Client: The target is a DUF5343 domain-containing protein from Bacillota.

Target sequence: MAVTRNFDYPSFSTLSLETFLKSAAEARPNRVDLTYLTEFVGLPAKNADLLLSGLLTLGFINSDGGVTMEGRLAVSDQTRPSAFGSAFTRVYGEMLVVLLENDEFNLDQVHQFLDARTDLKLSGRQKVAAVFRYLLLNGDREDIKARFSQKKCFAT

Starting minibinder: MKETLEALMAIGERASRRARRERKELPRNRGIAAALEELEEILFDFRETVLILMVDEKLREEREAA

Consultant: All structures and binding outcomes here are computed predictions, not measurements.

Client: In the first step, binder arginine 20 goes to glutamate, phenylalanine 44 to asparagine and arginine 47 to lysine. What happens to binding?

Consultant: Decline, and a large one is predicted. In the starting design, our reference, Phe44 rests against target Leu15, Ser16, Leu43, Pro44 and Asn47. Binder Arg47 touches target Leu15, and binder Arg20 hydrogen-bonds to the backbone of target Glu39. The variant has no reliable pose, perhaps because small, polar asparagine cannot fill the ring's partly hydrophobic site.

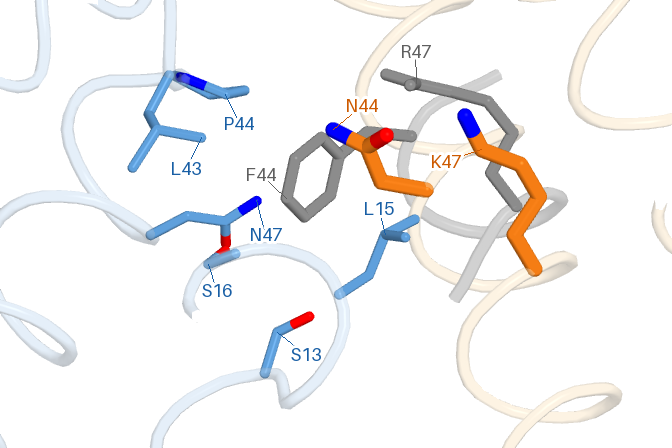
Phenylalanine 44 to asparagine and arginine 47 to lysine, old side chains gray and new orange, with target Leu15, Leu43 and Pro44 in blue. Throughout, dashed lines are the polar contacts of just the one model drawn; the text counts only contacts that most of the models share.

Client: Would phenylalanine 44 to tyrosine with arginine 47 to methionine bind less well than the reference?

Consultant: Yes, far less well in the prediction, with no dependable placement. Tyrosine keeps the ring but adds a hydroxyl that may be hard to bury, while methionine removes a charge near target Leu15. Either could be responsible.

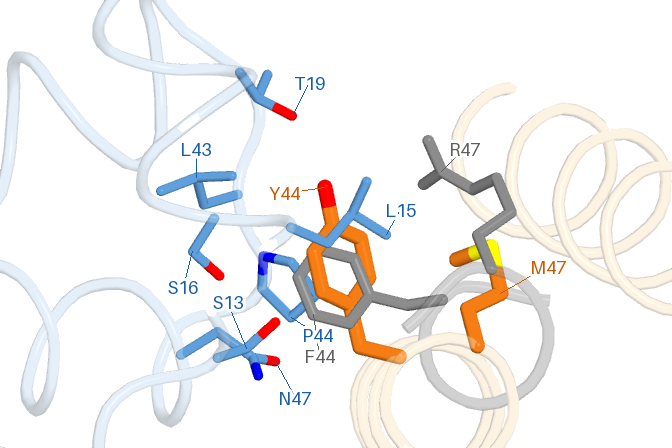
Phenylalanine 44 to tyrosine and arginine 47 to methionine, near target Leu15, Ser16 and Pro44.

Client: Would phenylalanine 44 to leucine, leucine 59 to valine and glutamate 62 to arginine make binding worse or better?

Consultant: Much worse, as modelled, and the pose is uncertain. The reference's Leu59 touches target Arg133 and Leu137, and its Glu62 forms a salt bridge with target Arg141. Smaller side chains may loosen the packing, and arginine would face a like charge.

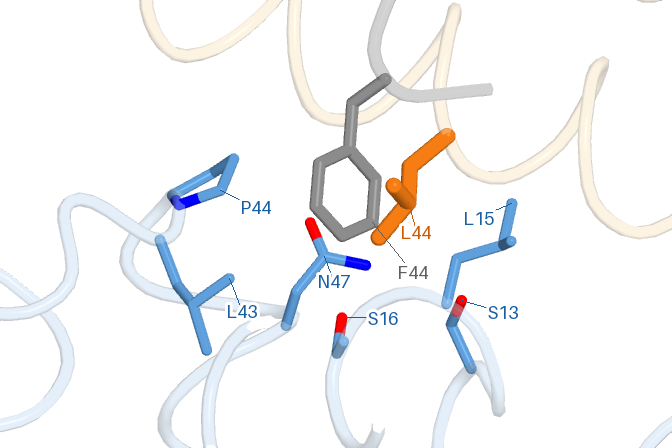
Phenylalanine 44 to leucine, beside target Leu15, Leu43 and Pro44.

Client: What's the likely effect of phenylalanine 44 to lysine, aspartate 56 to glutamine and lysine 58 to methionine?

Consultant: Likely a large loss, with no convincing complex predicted. Lysine would bring charge to the ring's site, and glutamine gives up Asp56's salt bridge to target Arg133. Whether methionine keeps Lys58's contact with target Leu137 is unknown.

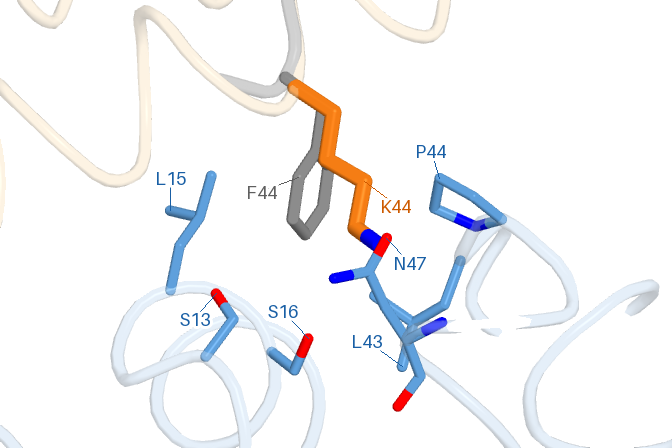
Phenylalanine 44 to lysine, laid onto the earlier design's pose near target Leu15 and Pro44.

Client: Give me a verdict on phenylalanine 44 to isoleucine, with glutamates 48 and 62 each to aspartate.

Consultant: Decline, computed to be steep, with no settled pose. The reference's Glu48 hydrogen-bonds to target Ser13 and pairs with target Lys127. Aspartates keep the charge but may not reach their partners, and branched isoleucine may be a poor substitute for a flat ring.

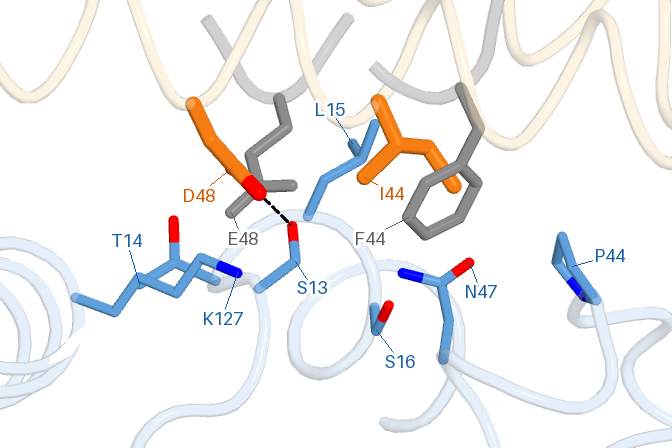
Phenylalanine 44 to isoleucine and glutamate 48 to aspartate, with target Ser13, Leu15 and Lys127.

Client: Would arginine 20 to isoleucine, arginine 47 to tyrosine and leucine 59 to phenylalanine weaken binding?

Consultant: Yes, greatly, by prediction. Even with Phe44 intact, the binder finds no clear position. Isoleucine cannot make Arg20's hydrogen bond, and the new rings may crowd target Leu15 and Leu137. The starting design remains the reference.

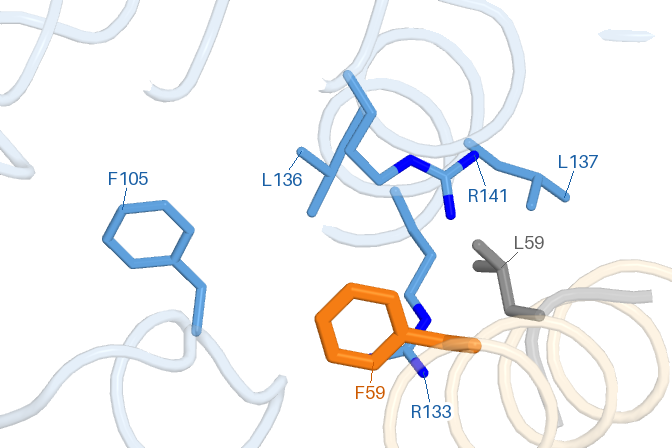
Leucine 59 to phenylalanine, near target Arg133, Leu137 and Arg141.

Client: Is binding worse or better with serine 16 to tyrosine and lysine 58 to arginine?

Consultant: Better, as predicted, and this becomes the reference. Ser16 has no lasting contact, whereas Tyr16 reaches target Pro44 and hydrogen-bonds to the backbone of target Gly42. Arg58 keeps lysine's contact with target Leu137. Meanwhile, binder Arg20 shifts its backbone bond from target Glu39 to Thr38, and binder Lys24 gains a salt bridge to that glutamate. Tyrosine's reach plausibly helps, though neither mutation is tested alone.

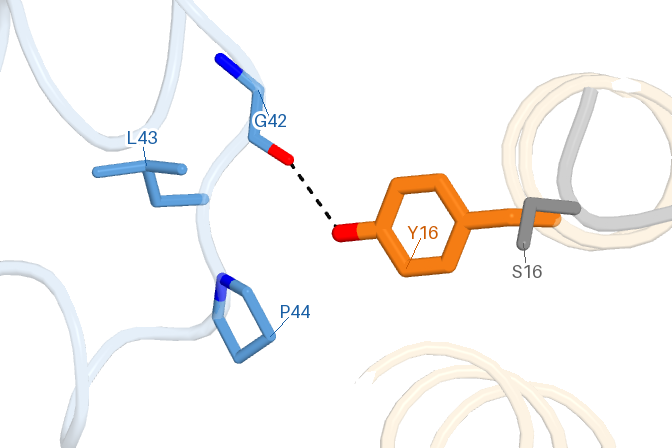
Serine 16 to tyrosine, beside target Gly42, Leu43 and Pro44.

Client: What should I expect from glutamate 48 to glutamine, leucine 51 to histidine and valine 55 to leucine?

Consultant: A predicted gain, so all three join the reference. Gln48 trades the hydrogen bond with target Ser13 for bonds to target Thr14 and the backbone of Thr14 and Leu15; unlike glutamate, its amide can both donate and accept. His51 keeps leucine's packing against target Thr14, Leu15 and Glu18, adds hydrogen bonds to Thr14 and Glu18, and reaches target Tyr134. Leu55 lies against target Tyr134 and Leu137. Binder positions 55 and 59 lose touch with target Arg133, while binder Arg58 gains a bond to target Asn138. The patch around Thr14 seems to reward side chains that both pack and hydrogen-bond.

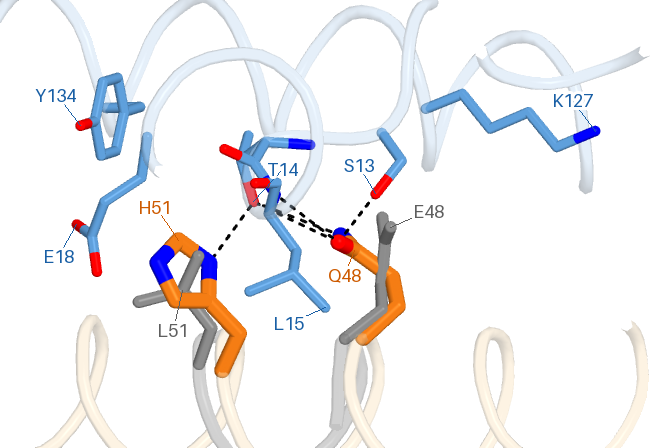
Leucine 51 to histidine and glutamate 48 to glutamine, with target Thr14, Leu15, Glu18 and Tyr134.

Client: How would you sum up isoleucine 52 to tryptophan with arginine 58 to leucine?

Consultant: A predicted decline. Tryptophan touches target Ala130 just as isoleucine does, finding no new partner for its bulk. Leu58 still meets target Leu137 but cannot hydrogen-bond to Asn138, and binder His51 loses target Tyr134.

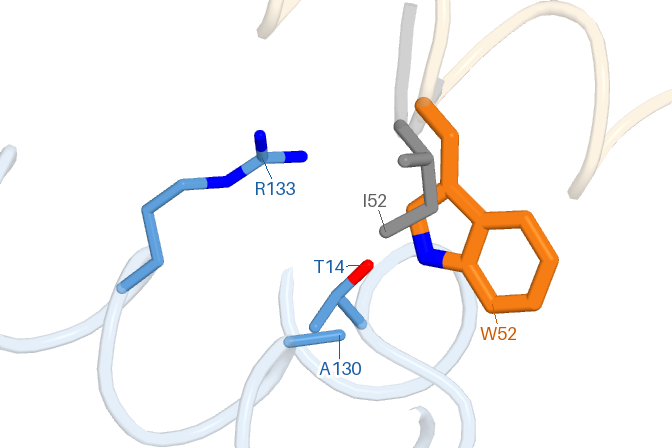
Isoleucine 52 to tryptophan, near target Thr14, Ala130 and Arg133.

Client: Would glutamate 41 to asparagine, leucine 55 to phenylalanine and glutamate 62 to isoleucine bind less well?

Consultant: Yes, less well, as modelled. Position 41 only grazes the target either way, and Phe55 keeps leucine's partners. However, Ile62 forfeits the salt bridge to target Arg141, and binder His51 loses its bond to target Glu18 and its contact with Tyr134, possibly nudged by the larger ring.

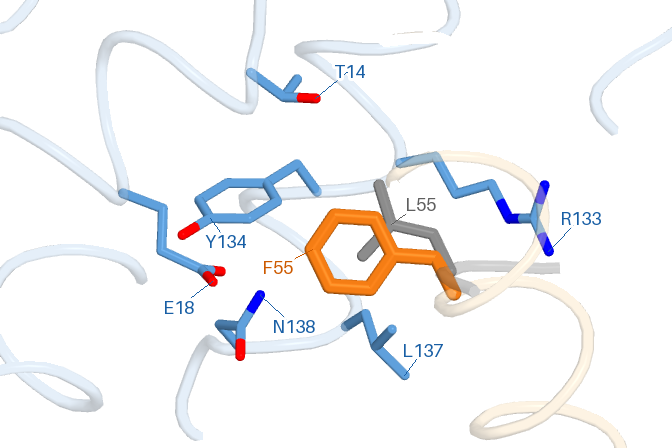
Leucine 55 to phenylalanine, with target Glu18, Tyr134 and Leu137.

Client: Hypothetically, would lysine 24 to glutamine and histidine 51 to serine be worse or better?

Consultant: Far worse, by prediction. Gln24 loses the salt bridge to target Glu39. Ser51 merely brushes target Thr14 and Leu15, apparently too short to reproduce histidine's bonds and packing.

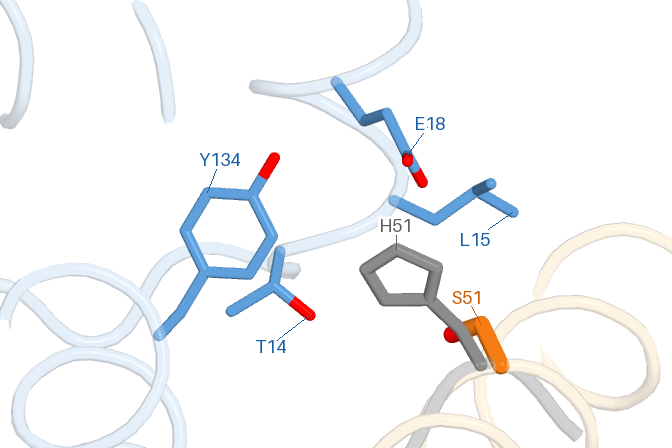
Histidine 51 to serine, beside target Thr14, Leu15, Glu18 and Tyr134.

Client: What's the likely effect of phenylalanine 44 to histidine and leucine 55 to valine?

Consultant: A loss is expected. His44 hydrogen-bonds to target Ser13, Ser16 and Asn47 but no longer touches Leu43. Val55 exchanges target Leu137 for Arg133, and binder Arg58 loses its bond to target Asn138. The new polar bonds may not repay the lost hydrophobic contact.

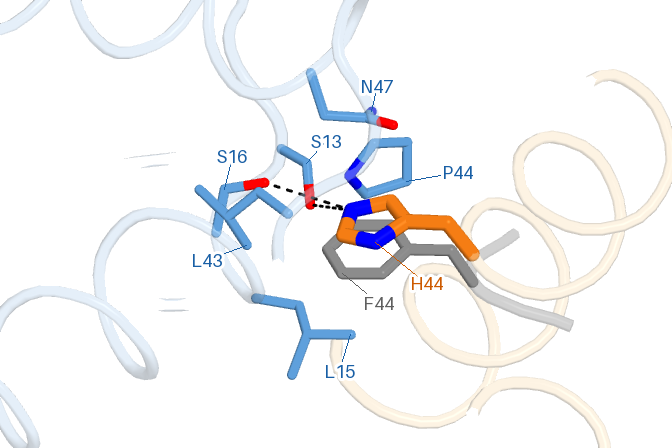
Phenylalanine 44 to histidine, among target Ser13, Ser16, Leu43 and Asn47.

Client: What's your verdict on lysine 24 to arginine, glutamine 48 to isoleucine and arginine 58 to tyrosine?

Consultant: Decline, modelled as severe. Arg24 preserves the bridge to target Glu39, but Ile48 sits against target Ser13 and Leu15 without glutamine's hydrogen bonds, and Tyr58 makes no stable contact. Binder Phe44 also loses target Ser16, and binder Leu55 loses target Leu137.

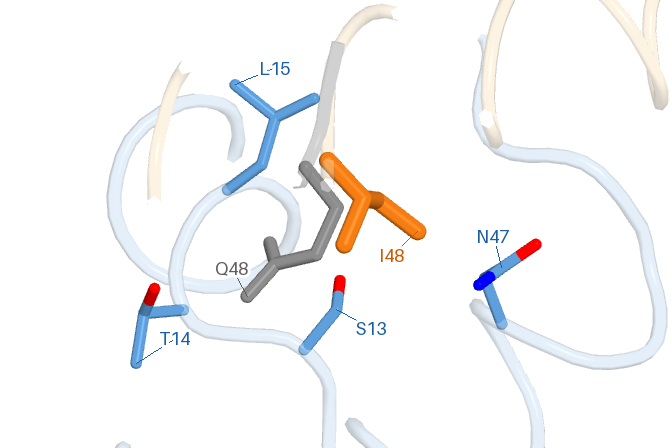
Glutamine 48 to isoleucine, near target Ser13, Thr14 and Leu15.

Client: Would arginine 20 to tyrosine, arginine 58 to histidine and glutamate 62 to glycine bind less well than the reference?

Consultant: Yes, much less well in the prediction. Tyr20 retains arginine's contacts with target Thr38 and Gly42, and binder Leu59 regains target Arg133. The trouble may lie with His58 losing the bond to target Asn138, or Gly62 losing the bridge to target Arg141. Glycine also tends to destabilize helices.

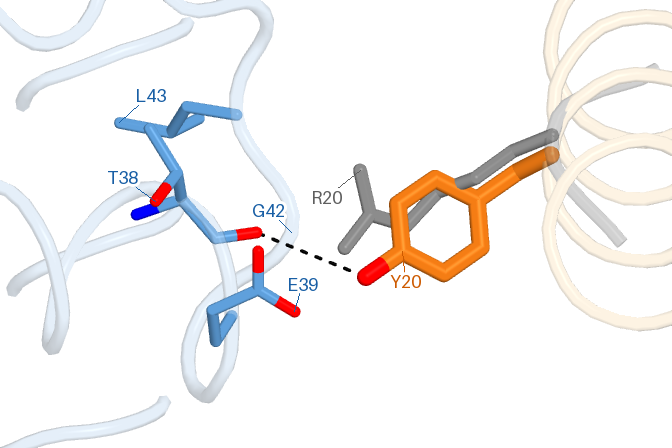
Arginine 20 to tyrosine, with target Thr38, Glu39 and Gly42.

Client: Would glutamine 48 to leucine, arginine 58 to leucine and leucine 59 to isoleucine hurt or help?

Consultant: They are predicted to hurt badly, leaving no trustworthy pose. Leucine side chains cannot supply the reference's hydrogen bonds to target Thr14, Leu15 and Asn138, which may explain it.

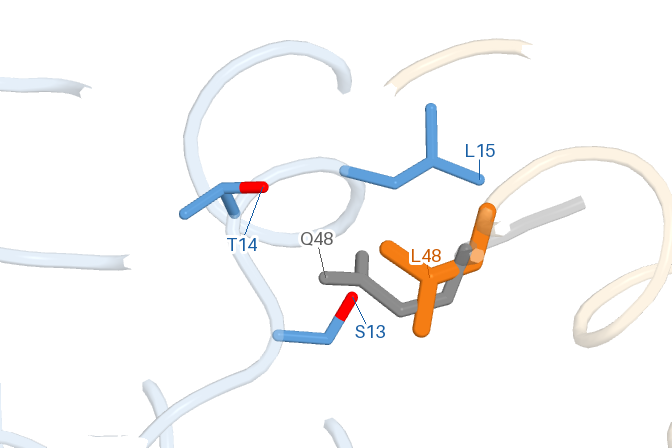
Glutamine 48 to leucine, beside target Ser13, Thr14 and Leu15.

Client: What is likely with arginine 47 to phenylalanine and histidine 51 to serine?

Consultant: A large predicted loss, with the binder's placement unresolved. Both original residues touch target Leu15, and serine again probably falls short of histidine's partners, though the new ring may contribute.

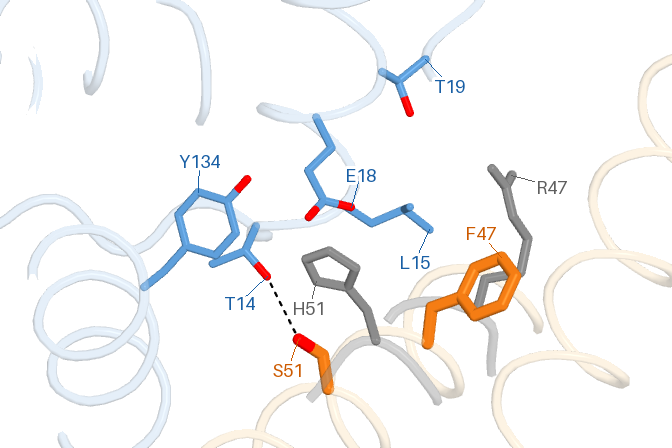
Histidine 51 to serine and arginine 47 to phenylalanine, near target Leu15, Glu18 and Thr19.

Client: What about tyrosine 16 to methionine, arginine 47 to phenylalanine and histidine 51 to lysine?

Consultant: Decline, computed to be large, with no credible pose to explain it. Methionine lacks the hydroxyl for bonding to target Gly42. Lysine could in principle pair with target Glu18, but may not pack like histidine's ring.

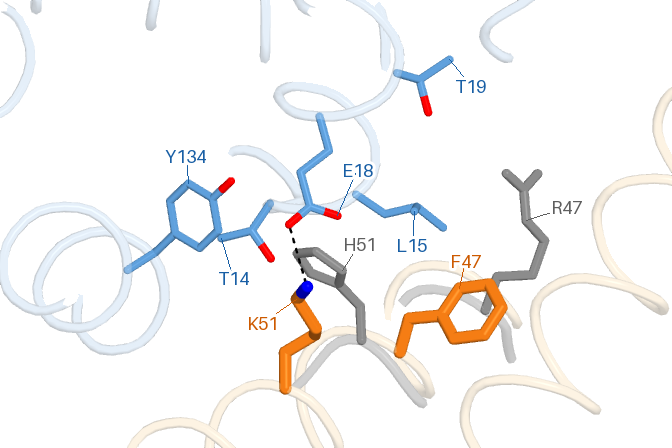
Histidine 51 to lysine and arginine 47 to phenylalanine, with target Leu15, Glu18 and Tyr134.

Client: Would alanine 7 to glutamate, threonine 49 to alanine and leucine 59 to aspartate bind less well?

Consultant: No, it is predicted to bind better, and all three are kept. Asp59 retains leucine's contact with target Leu137 and adds packing and a salt bridge with target Arg133. Binder His51 gains a bond to the backbone of target Leu15. Positions 7 and 49 have no persistent target contact before or after, so the charge pair is the likeliest cause, though it is not isolated.

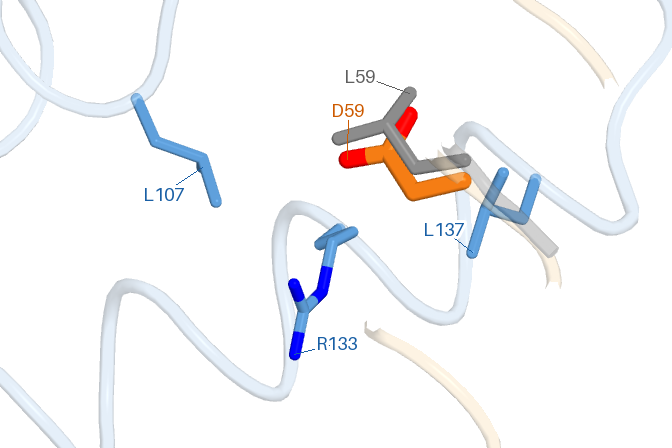
Leucine 59 to aspartate, near target Leu107, Arg133 and Leu137.

Client: Which design is best overall?

Consultant: That last one, which is predicted to bind far better than the start. It carries Glu7, Tyr16, Gln48, Ala49, His51, Leu55, Arg58 and Asp59.

Final sequence: MKETLEELMAIGERAYRRARRERKELPRNRGIAAALEELEEILFDFRQAVHILMLDERDREEREAA

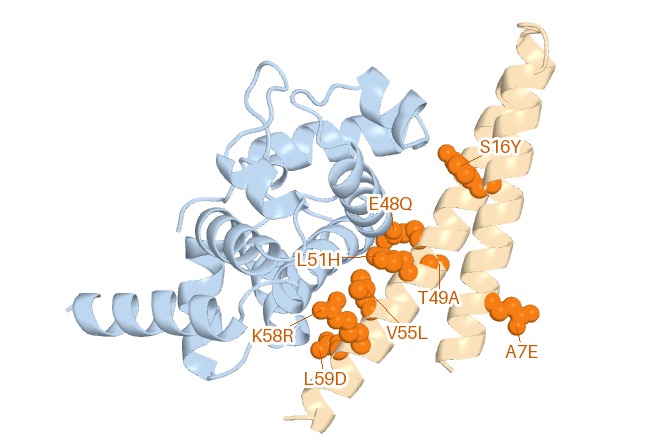
The final complex, target pale blue and binder pale orange, with side chains that differ from the start as orange spheres.

Client: What does this target want from a binder?

Consultant: On the binder's second helix, the predictions favor hydrophobic packing from Phe44 against target Leu15, Leu43 and Pro44, and from Leu55 against target Tyr134 and Leu137. Between them, they favor polar side chains of sufficient reach, Gln48 and His51, bonding around target Thr14, Leu15 and Glu18. Further along, binder Arg58 bonds to target Asn138, and acidic residues at 56, 59 and 62 meet target Arg133 and Arg141. On the first helix, Tyr16 and Arg20 engage the target's backbone, while Lys24 pairs with target Glu39.

The predictions disfavor replacing binder Phe44, Arg47 or His51, making position 48 hydrophobic, and giving up the polar contacts at 58 and 62. Since every step combines mutations, these preferences are inferences about each position.